The target is an addiction module toxin of the RelE/StbE family, from Alphaproteobacteria.

Target sequence: MRLRYTRPAMIDLENVADYIGARSPQGARRVMQRIKTLIEQLQDQPSAGARTQDPPIRRLIALPYPYLIFYEITEAEIVIHAVRHGSRDPAAMPGQT

Starting nanobody, numbered sequentially along the chain: EVQLVESGGGVVQPGRSLRLSCAASGFSIELSNMHWVRQAPGKGLEWIGNIGIFGVLEYNPSLKSLVTISRDDSTNTLYLQMNSLRAEDTAIYYCARRRQSDPSGGYWGKGTLVTVSS

Predicted structure:
């Protein structure tokens, strides 16, 4: 399946990279690489993320990091809608961060 | 200090290809949203495209078939490959670092001149 990022998702990714990078450039690289790897794995395993309250939105946790990836499966695409820190949705994280 | 230095411009014959480089320092292009923009003589700025986080590409639809943006994270260098050049591609080519959340325009290089002349 094809992979597409919405503009809000790209803004979220920039903000995550900037936030972590201000404190630890190596940390930013590691977190962002983990998020990238998980998103790319959705192309082979689209249903890996948990269903949310209403379709079509699914949620994937970027363990061991406290970031949530919100996405949608369409007929042709996996659409990345948002990347958020888990502290804004602690019920979504195994062991609250 | 953030610096962007474009290179690879010069005089080139129509129909040929050219690759421009943009050497970045003071930040990581891997985690940045990087753009190519050009300005033809007597014309306004024309956005060519960008490469963002995770290598996500976006192109000006009118130029998409003629250009390819890439980067080399190990050398912190942005590239613009241009094919089938024509006289209308004569311009100063700039690389720029822009944040999508920053409306102020970001940081720009000094540009490199490409002249397509038969």
């Amino acid at each position: 399946m094809r992979l597409r990022y919405t503009r809000p998702a790209m803004i979220d990714l920039e903000n995550v990279a900037d936030y972590i990078g201000a404190r630890s450039p190596q940390g930013a690289r590691r977190v962002m690489q983990r998020i990238k790897t998980l998103i790319e794995q959705l192309q082979d395993q689209p249903s890996a993320g948990a269903r949310t309250q209403d379709p079509p939105i699914r949620r994937l946790i970027a363990l061991p990091y406290p970031y949530l990836i919100f996405y949608e499966i369409t007929e042709a695409e996996i659409v990345i809608h948002a990347v958020r820190h888990g502290s804004r949705d602690p019920a979504a994280m195994p062991g609250q961060t | 200090e953030v610096q962007l230095v474009e290179s690879g411009g010069g005089v080139v014959q129509p129909g040929r290809s050219l690759r421009l480089s943009c050497a970045a320092s003071g930040f990581s292009i891997e985690l940045s949203n990087m753009h190519w923009v050009r300005q033809a003589p007597g014309k306004g700025l024309e956005w060519i495209g960008n490469i963002g986080i995770f290598g996500v590409l976006e192109y000006n639809p009118s130029l998409k078939s003629l250009v390819t943006i890439s980067r080399d994270d190990s050398t912190n260098t942005l590239y613009l490959q241009m094919n089938s050049l024509r006289a209308e591609d004569t311009a100063i080519y700039y690389c720029a670092r822009r944040r999508q959340s920053d409306p102020s325009g970001g940081y720009w290089g000094k540009g490199t001149l490409v002249t397509v002349s038969s």

All structures and effects on binding described here come from computer prediction, not from laboratory measurement.

Q: In the starting nanobody, the first incumbent, E30 forms a salt bridge with target R29, and F54 nestles among target Y5, L13, M32, I35 and K36. Should the E30Q+F54W candidate be considered a downgrade?

A: Yes, a large predicted downgrade, with no reliable bound arrangement. Tryptophan may be too bulky for the site, and glutamine gives up the charge pairing, but either swap could be responsible.

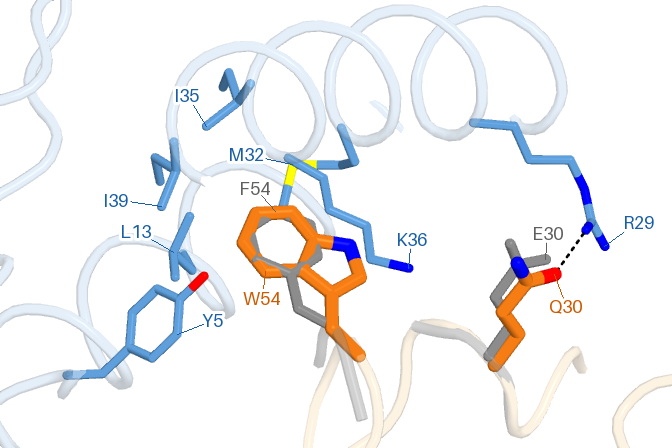
F54W and E30Q near target Y5, L13, R29 and M32, with old side chains gray, new ones orange and target residues blue. Here and below, any dashes link polar atoms that lie close in one sampled model; the text follows the consensus of the predictions, so the two can differ.

Q: Binder E30 pairs with target R29, binder N33 grazes target E14, and binder I53 rests on target L13, E14 and M32. Does E30V+N33S+I53F bring about stronger binding than the incumbent's?

A: No, predicted binding weakens sharply, and the nanobody's placement becomes uncertain. Losing the acid at 30 and crowding position 53 with a ring are both plausible causes.

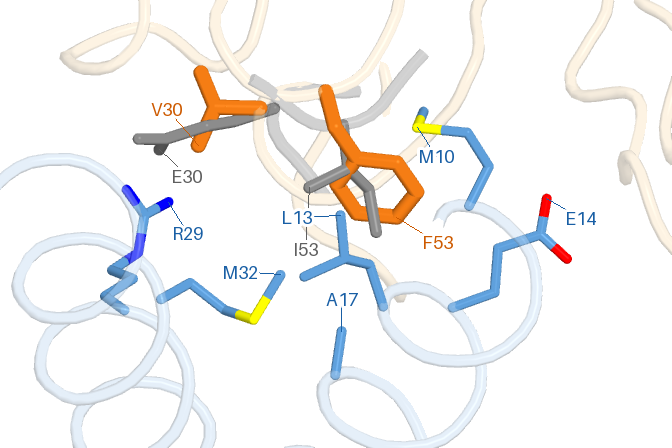
I53F and E30V beside target L13, E14, R29 and M32.

Q: In the binder's CDR2, G52 has no lasting contact, while I53 lies against target L13, E14 and M32. Is G52A+I53L tolerated without loss of affinity?

A: Yes, and predicted affinity even improves, making this the incumbent. A52 brushes target M10, and L53 retains target L13 and E14, though not M32. Alanine may steady the loop, or leucine's different branching may suit the helix surface better.

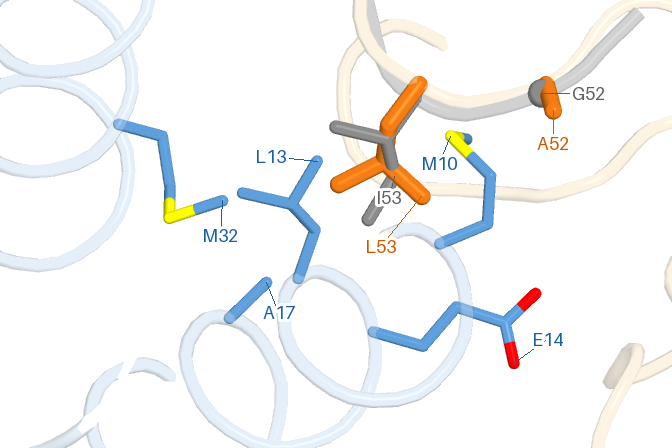
I53L and G52A with target M10, L13, E14 and M32.

Q: In CDR3, Q100 leans on target E14 and makes a backbone hydrogen bond to it. Should Q100L count as a downgrade from the incumbent?

A: No, it is a predicted upgrade and is carried forward. L100 packs against target M10 and has backbone hydrogen bonds to target R7 and E14. That glutamate also gains packing from binder R99 and a backbone hydrogen bond from binder S101. Leucine meeting a nonpolar methionine probably helps seat the whole loop.

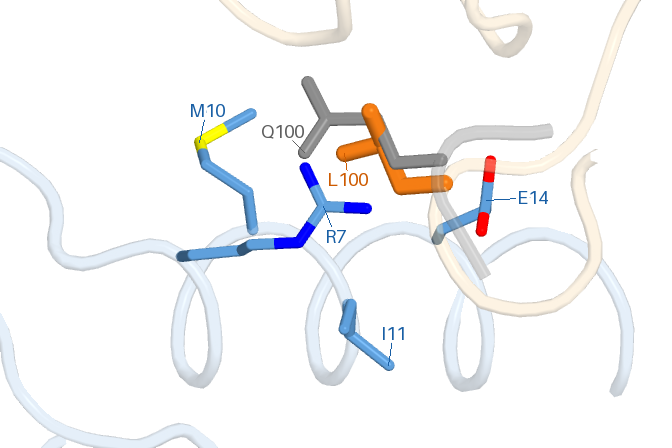
Q100L among target R7, M10, I11 and E14.

Q: Binder F54 occupies the patch formed by target Y5, L13, M32, I35 and K36, and binder S101 has a backbone hydrogen bond to target E14. Does F54S+S101N strengthen binding?

A: No, modelled binding is far weaker, and no convincing complex emerges. A small polar serine probably cannot cover this largely hydrophobic patch, although S101N may contribute too.

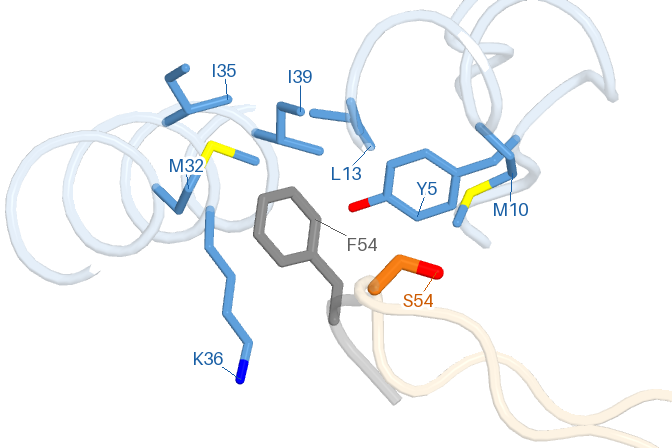
F54S, overlaid on the incumbent's pose, with target Y5, L13, M32, I35 and K36.

Q: Binder V56 sits against target Y5 and M10. Is V56I tolerated without loss of affinity?

A: No, affinity is predicted to fall. Isoleucine touches the same target residues, so the contacts do not explain the loss. Its extra carbon may simply fit less comfortably.

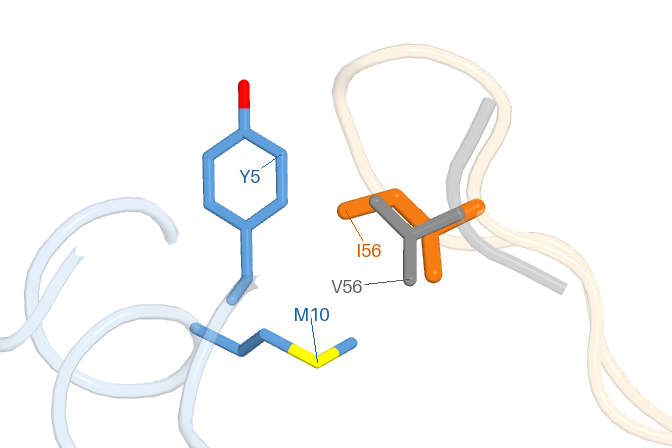
V56I next to target Y5 and M10.

Q: Binder L31 contacts target A28 and M32, and binder L53 contacts target L13 and E14. Binder R99 lies along target E14, forms salt bridges with it and target D18, and hydrogen bonds to target N15. Is L31W+L53M+R99T a downgrade?

A: Yes, a severe one in the prediction, which cannot place the nanobody with confidence. Threonine lacks the reach and charge to replace arginine's salt bridges, a likely cost, but the other swaps cannot be cleared of blame.

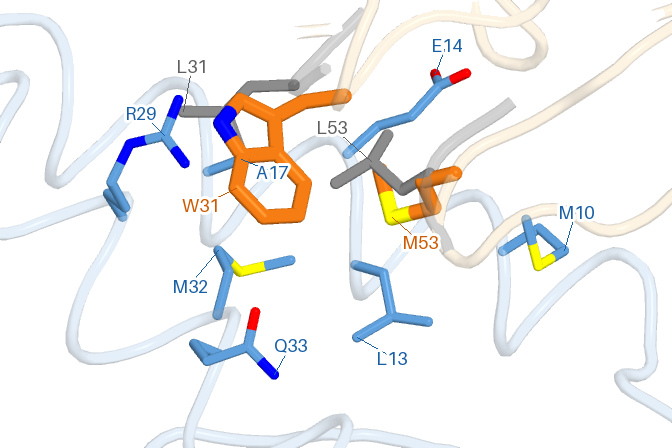
L53M and L31W near target L13, E14, R29 and M32.

Q: Binder L53 meets target L13 and E14, binder V56 meets target Y5 and M10, and binder R99 engages target E14, N15 and D18. Does L53R+V56I+R99L bring about stronger binding?

A: No, computed binding drops steeply, leaving no trustworthy pose. V56I is already unfavorable alone. Putting a charge beside target L13 while removing one from beside target D18 probably adds to the damage.

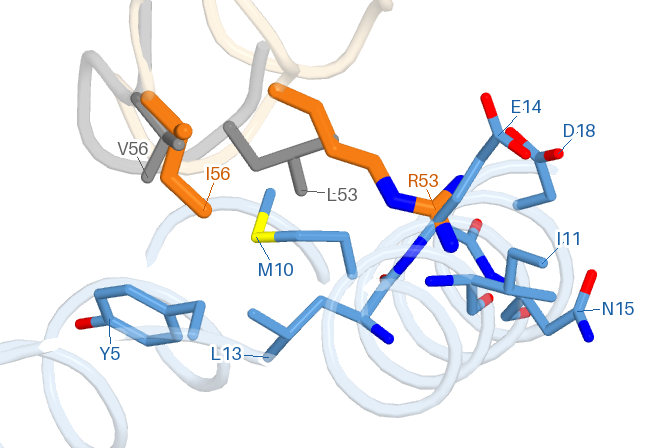
L53R and V56I, superimposed on the incumbent's pose, with target Y5, M10, L13 and E14.

Q: In CDR1, S28 skims target R29, L31 rests on target A28 and M32, and N33 just reaches target E14. Can the nanobody take S28R+L31M+N33F without losing affinity?

A: No, the expected loss is large. M31 keeps leucine's partners and adds target R29, F33 still only grazes target E14, and binder L100 gains packing with target R7 and I11. However, the new R28 puts a positive charge close to target R29, and that repulsion may outweigh the added contacts.

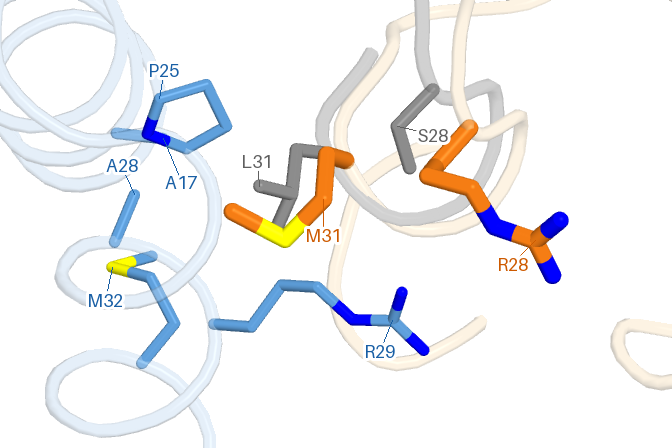
L31M and S28R beside target A28, R29 and M32.

Q: Binder R97 and R98 make only glancing contact with target D18 and E14, respectively. Should R97K+R98N be considered a downgrade?

A: Yes, a predicted downgrade. K97 has no steady contact, N98 still brushes target E14, and binder L53 regains target M32. These small shifts offer no clear explanation, though the shape of CDR3 might be affected.

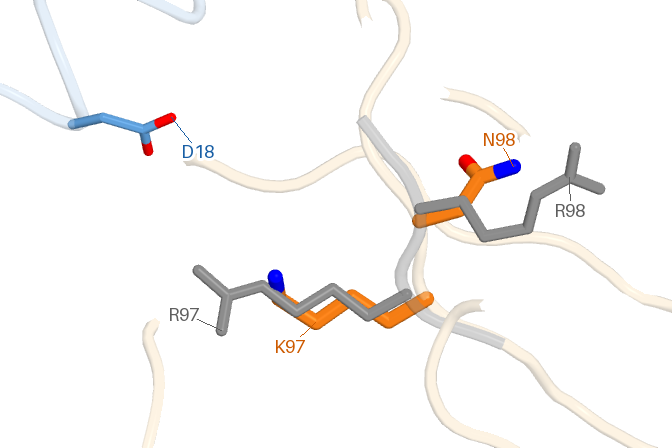
R98N and R97K with target D18.

Q: Binder N33 and R98 both skim target E14, while binder R99 forms salt bridges with target E14 and D18 and a hydrogen bond with target N15. Does N33A+R98I+R99K bind more strongly than the incumbent?

A: Yes, stronger binding is predicted, and this candidate takes over. A33 still grazes target E14, and I98 has no stable contact. K99 packs against target E14 and keeps the salt bridge to target D18, but drops arginine's other polar links. Elsewhere, binder E58 recovers a salt bridge with target R7 seen in the starting design. The nanobody may sit better overall, but no single swap can take the credit.

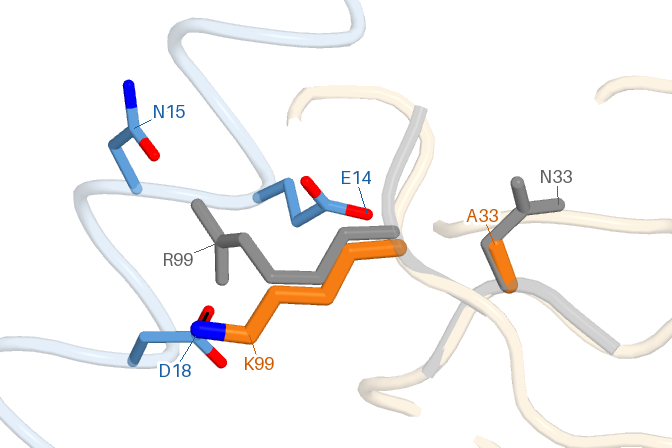
R99K and N33A near target E14, N15 and D18.

Q: The ring of binder F54 is surrounded by target Y5, L13, M32, I35 and K36. Is F54D tolerated without loss of affinity?

A: No, predicted affinity falls drastically, and the complex has no dependable geometry. This lone swap shows how much position 54 matters. Aspartate removes the ring and would bury a charge among mostly nonpolar side chains, a cost that target K36 apparently cannot offset.

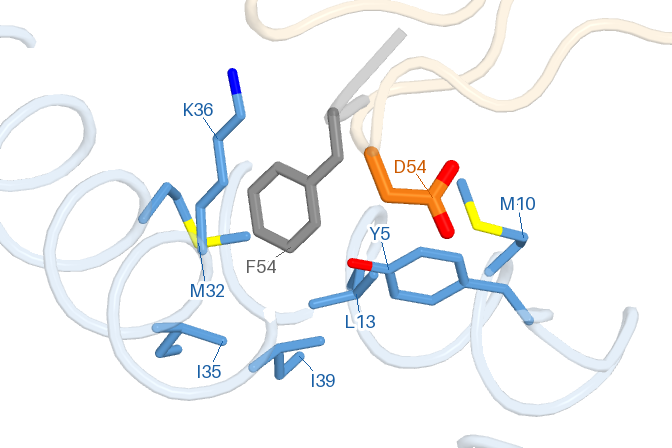
F54D, laid onto the incumbent's pose, among target Y5, L13, M32, I35 and K36.

Q: Binder S28 lightly touches target R29, and binder K99 lies on target E14 while pairing with target D18. Is S28E+K99Y a step down from the incumbent?

A: Yes, a large step down in modelled binding. E28 gains a salt bridge with target R29, while Y99 packs against target E14 and D18 and hydrogen bonds to the latter. These additions seemingly cannot replace a positive charge beside the target's acids.

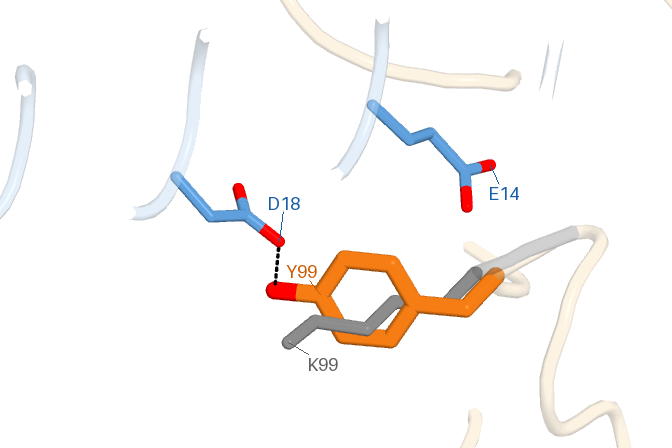
K99Y beside target E14 and D18.

Q: Neither I98 nor G105 in CDR3 touches the target consistently. Does I98L+G105V bring about stronger binding?

A: No, predicted binding roughly matches that of the incumbent, which stays. L98 grazes target E14, V105 still has no steady partner, and binder S101 picks up target I11. The swaps probably matter little because both lie outside the main contact area.

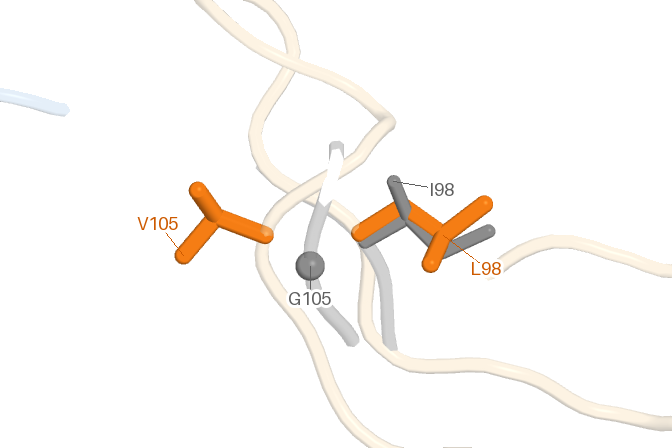
I98L and G105V, with no target residue near enough to be drawn.

Q: Binder E30 pairs with target R29, binder L31 covers target A28 and M32, and binder S101 makes backbone and side-chain hydrogen bonds with target E14. Does affinity survive E30W+L31Y+S101I intact?

A: No, a heavy loss is computed. W30 spreads over target R29, M32 and Q33, Y31 shifts to target A17 and A28, and I101 meets target I11. The salt bridge at 30 and the hydrogen bonds at 101 disappear, as does the bridge from binder E58 to target R7. Nonpolar bulk appears a poor substitute for these polar links.

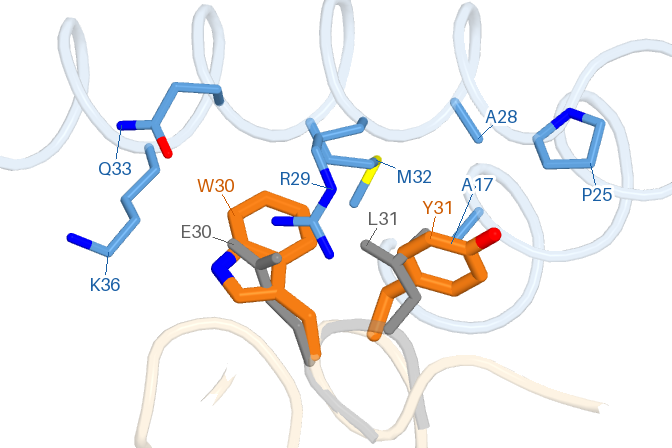
L31Y and E30W with target A17, A28, R29, M32 and Q33.

Q: Binder L31 touches target A28 and M32. Binder L100 lies against target M10 and E14, with backbone hydrogen bonds to target R7 and E14, and binder S101 also bonds to that glutamate. Should L31Q+L100G+S101G be considered a downgrade?

A: Yes, a major predicted downgrade. Q31 holds only target M32, G100 retains only the backbone bond to target E14, and G101 loses steady contact. Besides removing side chains, adjacent glycines probably loosen CDR3, although their effect cannot be separated from that of L31Q.

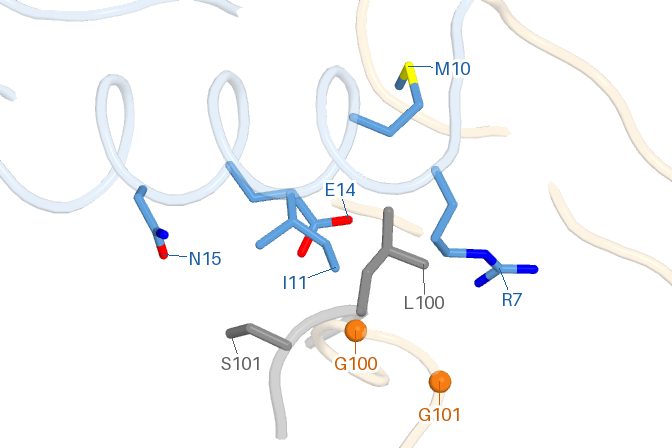
L100G and S101G near target R7, M10, I11 and E14.

Q: Binder V56 presses against target Y5 and M10, and binder E58 forms a salt bridge with target R7. Does V56A+E58Q give stronger binding than the incumbent's?

A: No, binding is expected to weaken greatly. Neither new residue keeps a steady contact, and target E14 loses its packing with binder K99 and its hydrogen bonds with binder S101. This suggests that the CDR2 contacts also help hold CDR3 against the target.

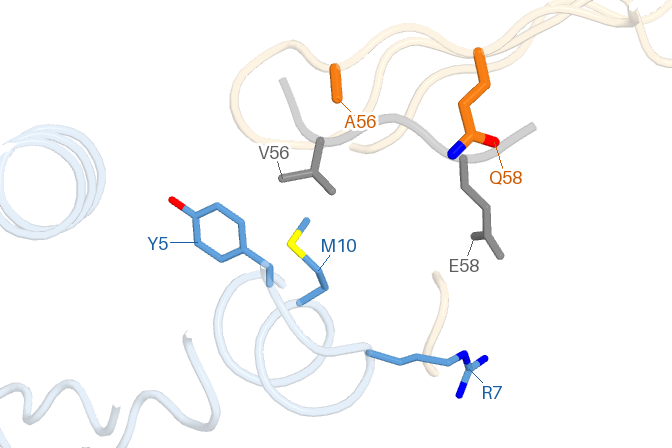
V56A and E58Q beside target Y5, R7 and M10.

The best design overall carries N33A+G52A+I53L+R98I+R99K+Q100L. It is predicted to bind far better than the starting nanobody, and its interface is modelled with confidence.

Final sequence: EVQLVESGGGVVQPGRSLRLSCAASGFSIELSAMHWVRQAPGKGLEWIGNIALFGVLEYNPSLKSLVTISRDDSTNTLYLQMNSLRAEDTAIYYCARIKLSDPSGGYWGKGTLVTVSS

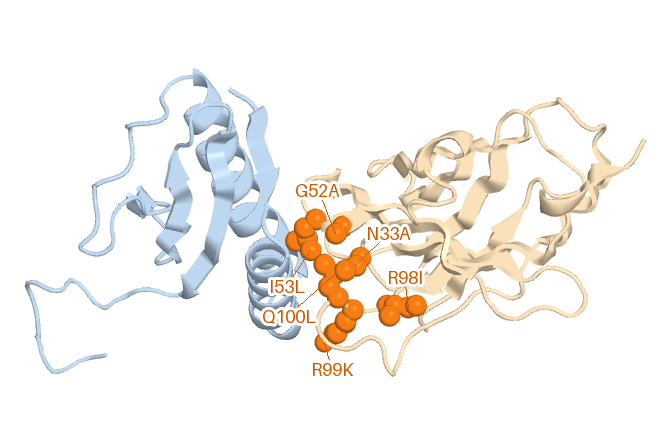
The whole final complex, with the target pale blue, the nanobody pale orange and side chains that differ from the start as orange spheres.

Against this target, the predictions favor a closely fitted hydrophobic center. That means phenylalanine at binder position 54 for target Y5, L13, M32, I35 and K36, and valine at 56 for target Y5 and M10. Leucines complete it, at 31 for target A28 and M32, at 53 for target E14 and M32, and at 100 for target M10 and E14.

Around that center they favor matched polar partners: acids at binder positions 30 and 58 for target R29 and R7, a positive side chain at 99 for target D18, and hydrogen bonds from binder L100 to target R7 and E14 and from binder S101 to target E14.

The clearest things to avoid are aspartate at 54 and even the small enlargement to isoleucine at 56. Candidates with several swaps also argue, less directly, against bulky aromatics at 30, 31 and 53, serine or tryptophan at 54, a positive charge beside target R29, neutral replacements at 30, 58 and 99, and glycines at 100 and 101. Extra contacts alone do not ensure better predicted binding, especially when they come at the expense of matched charges.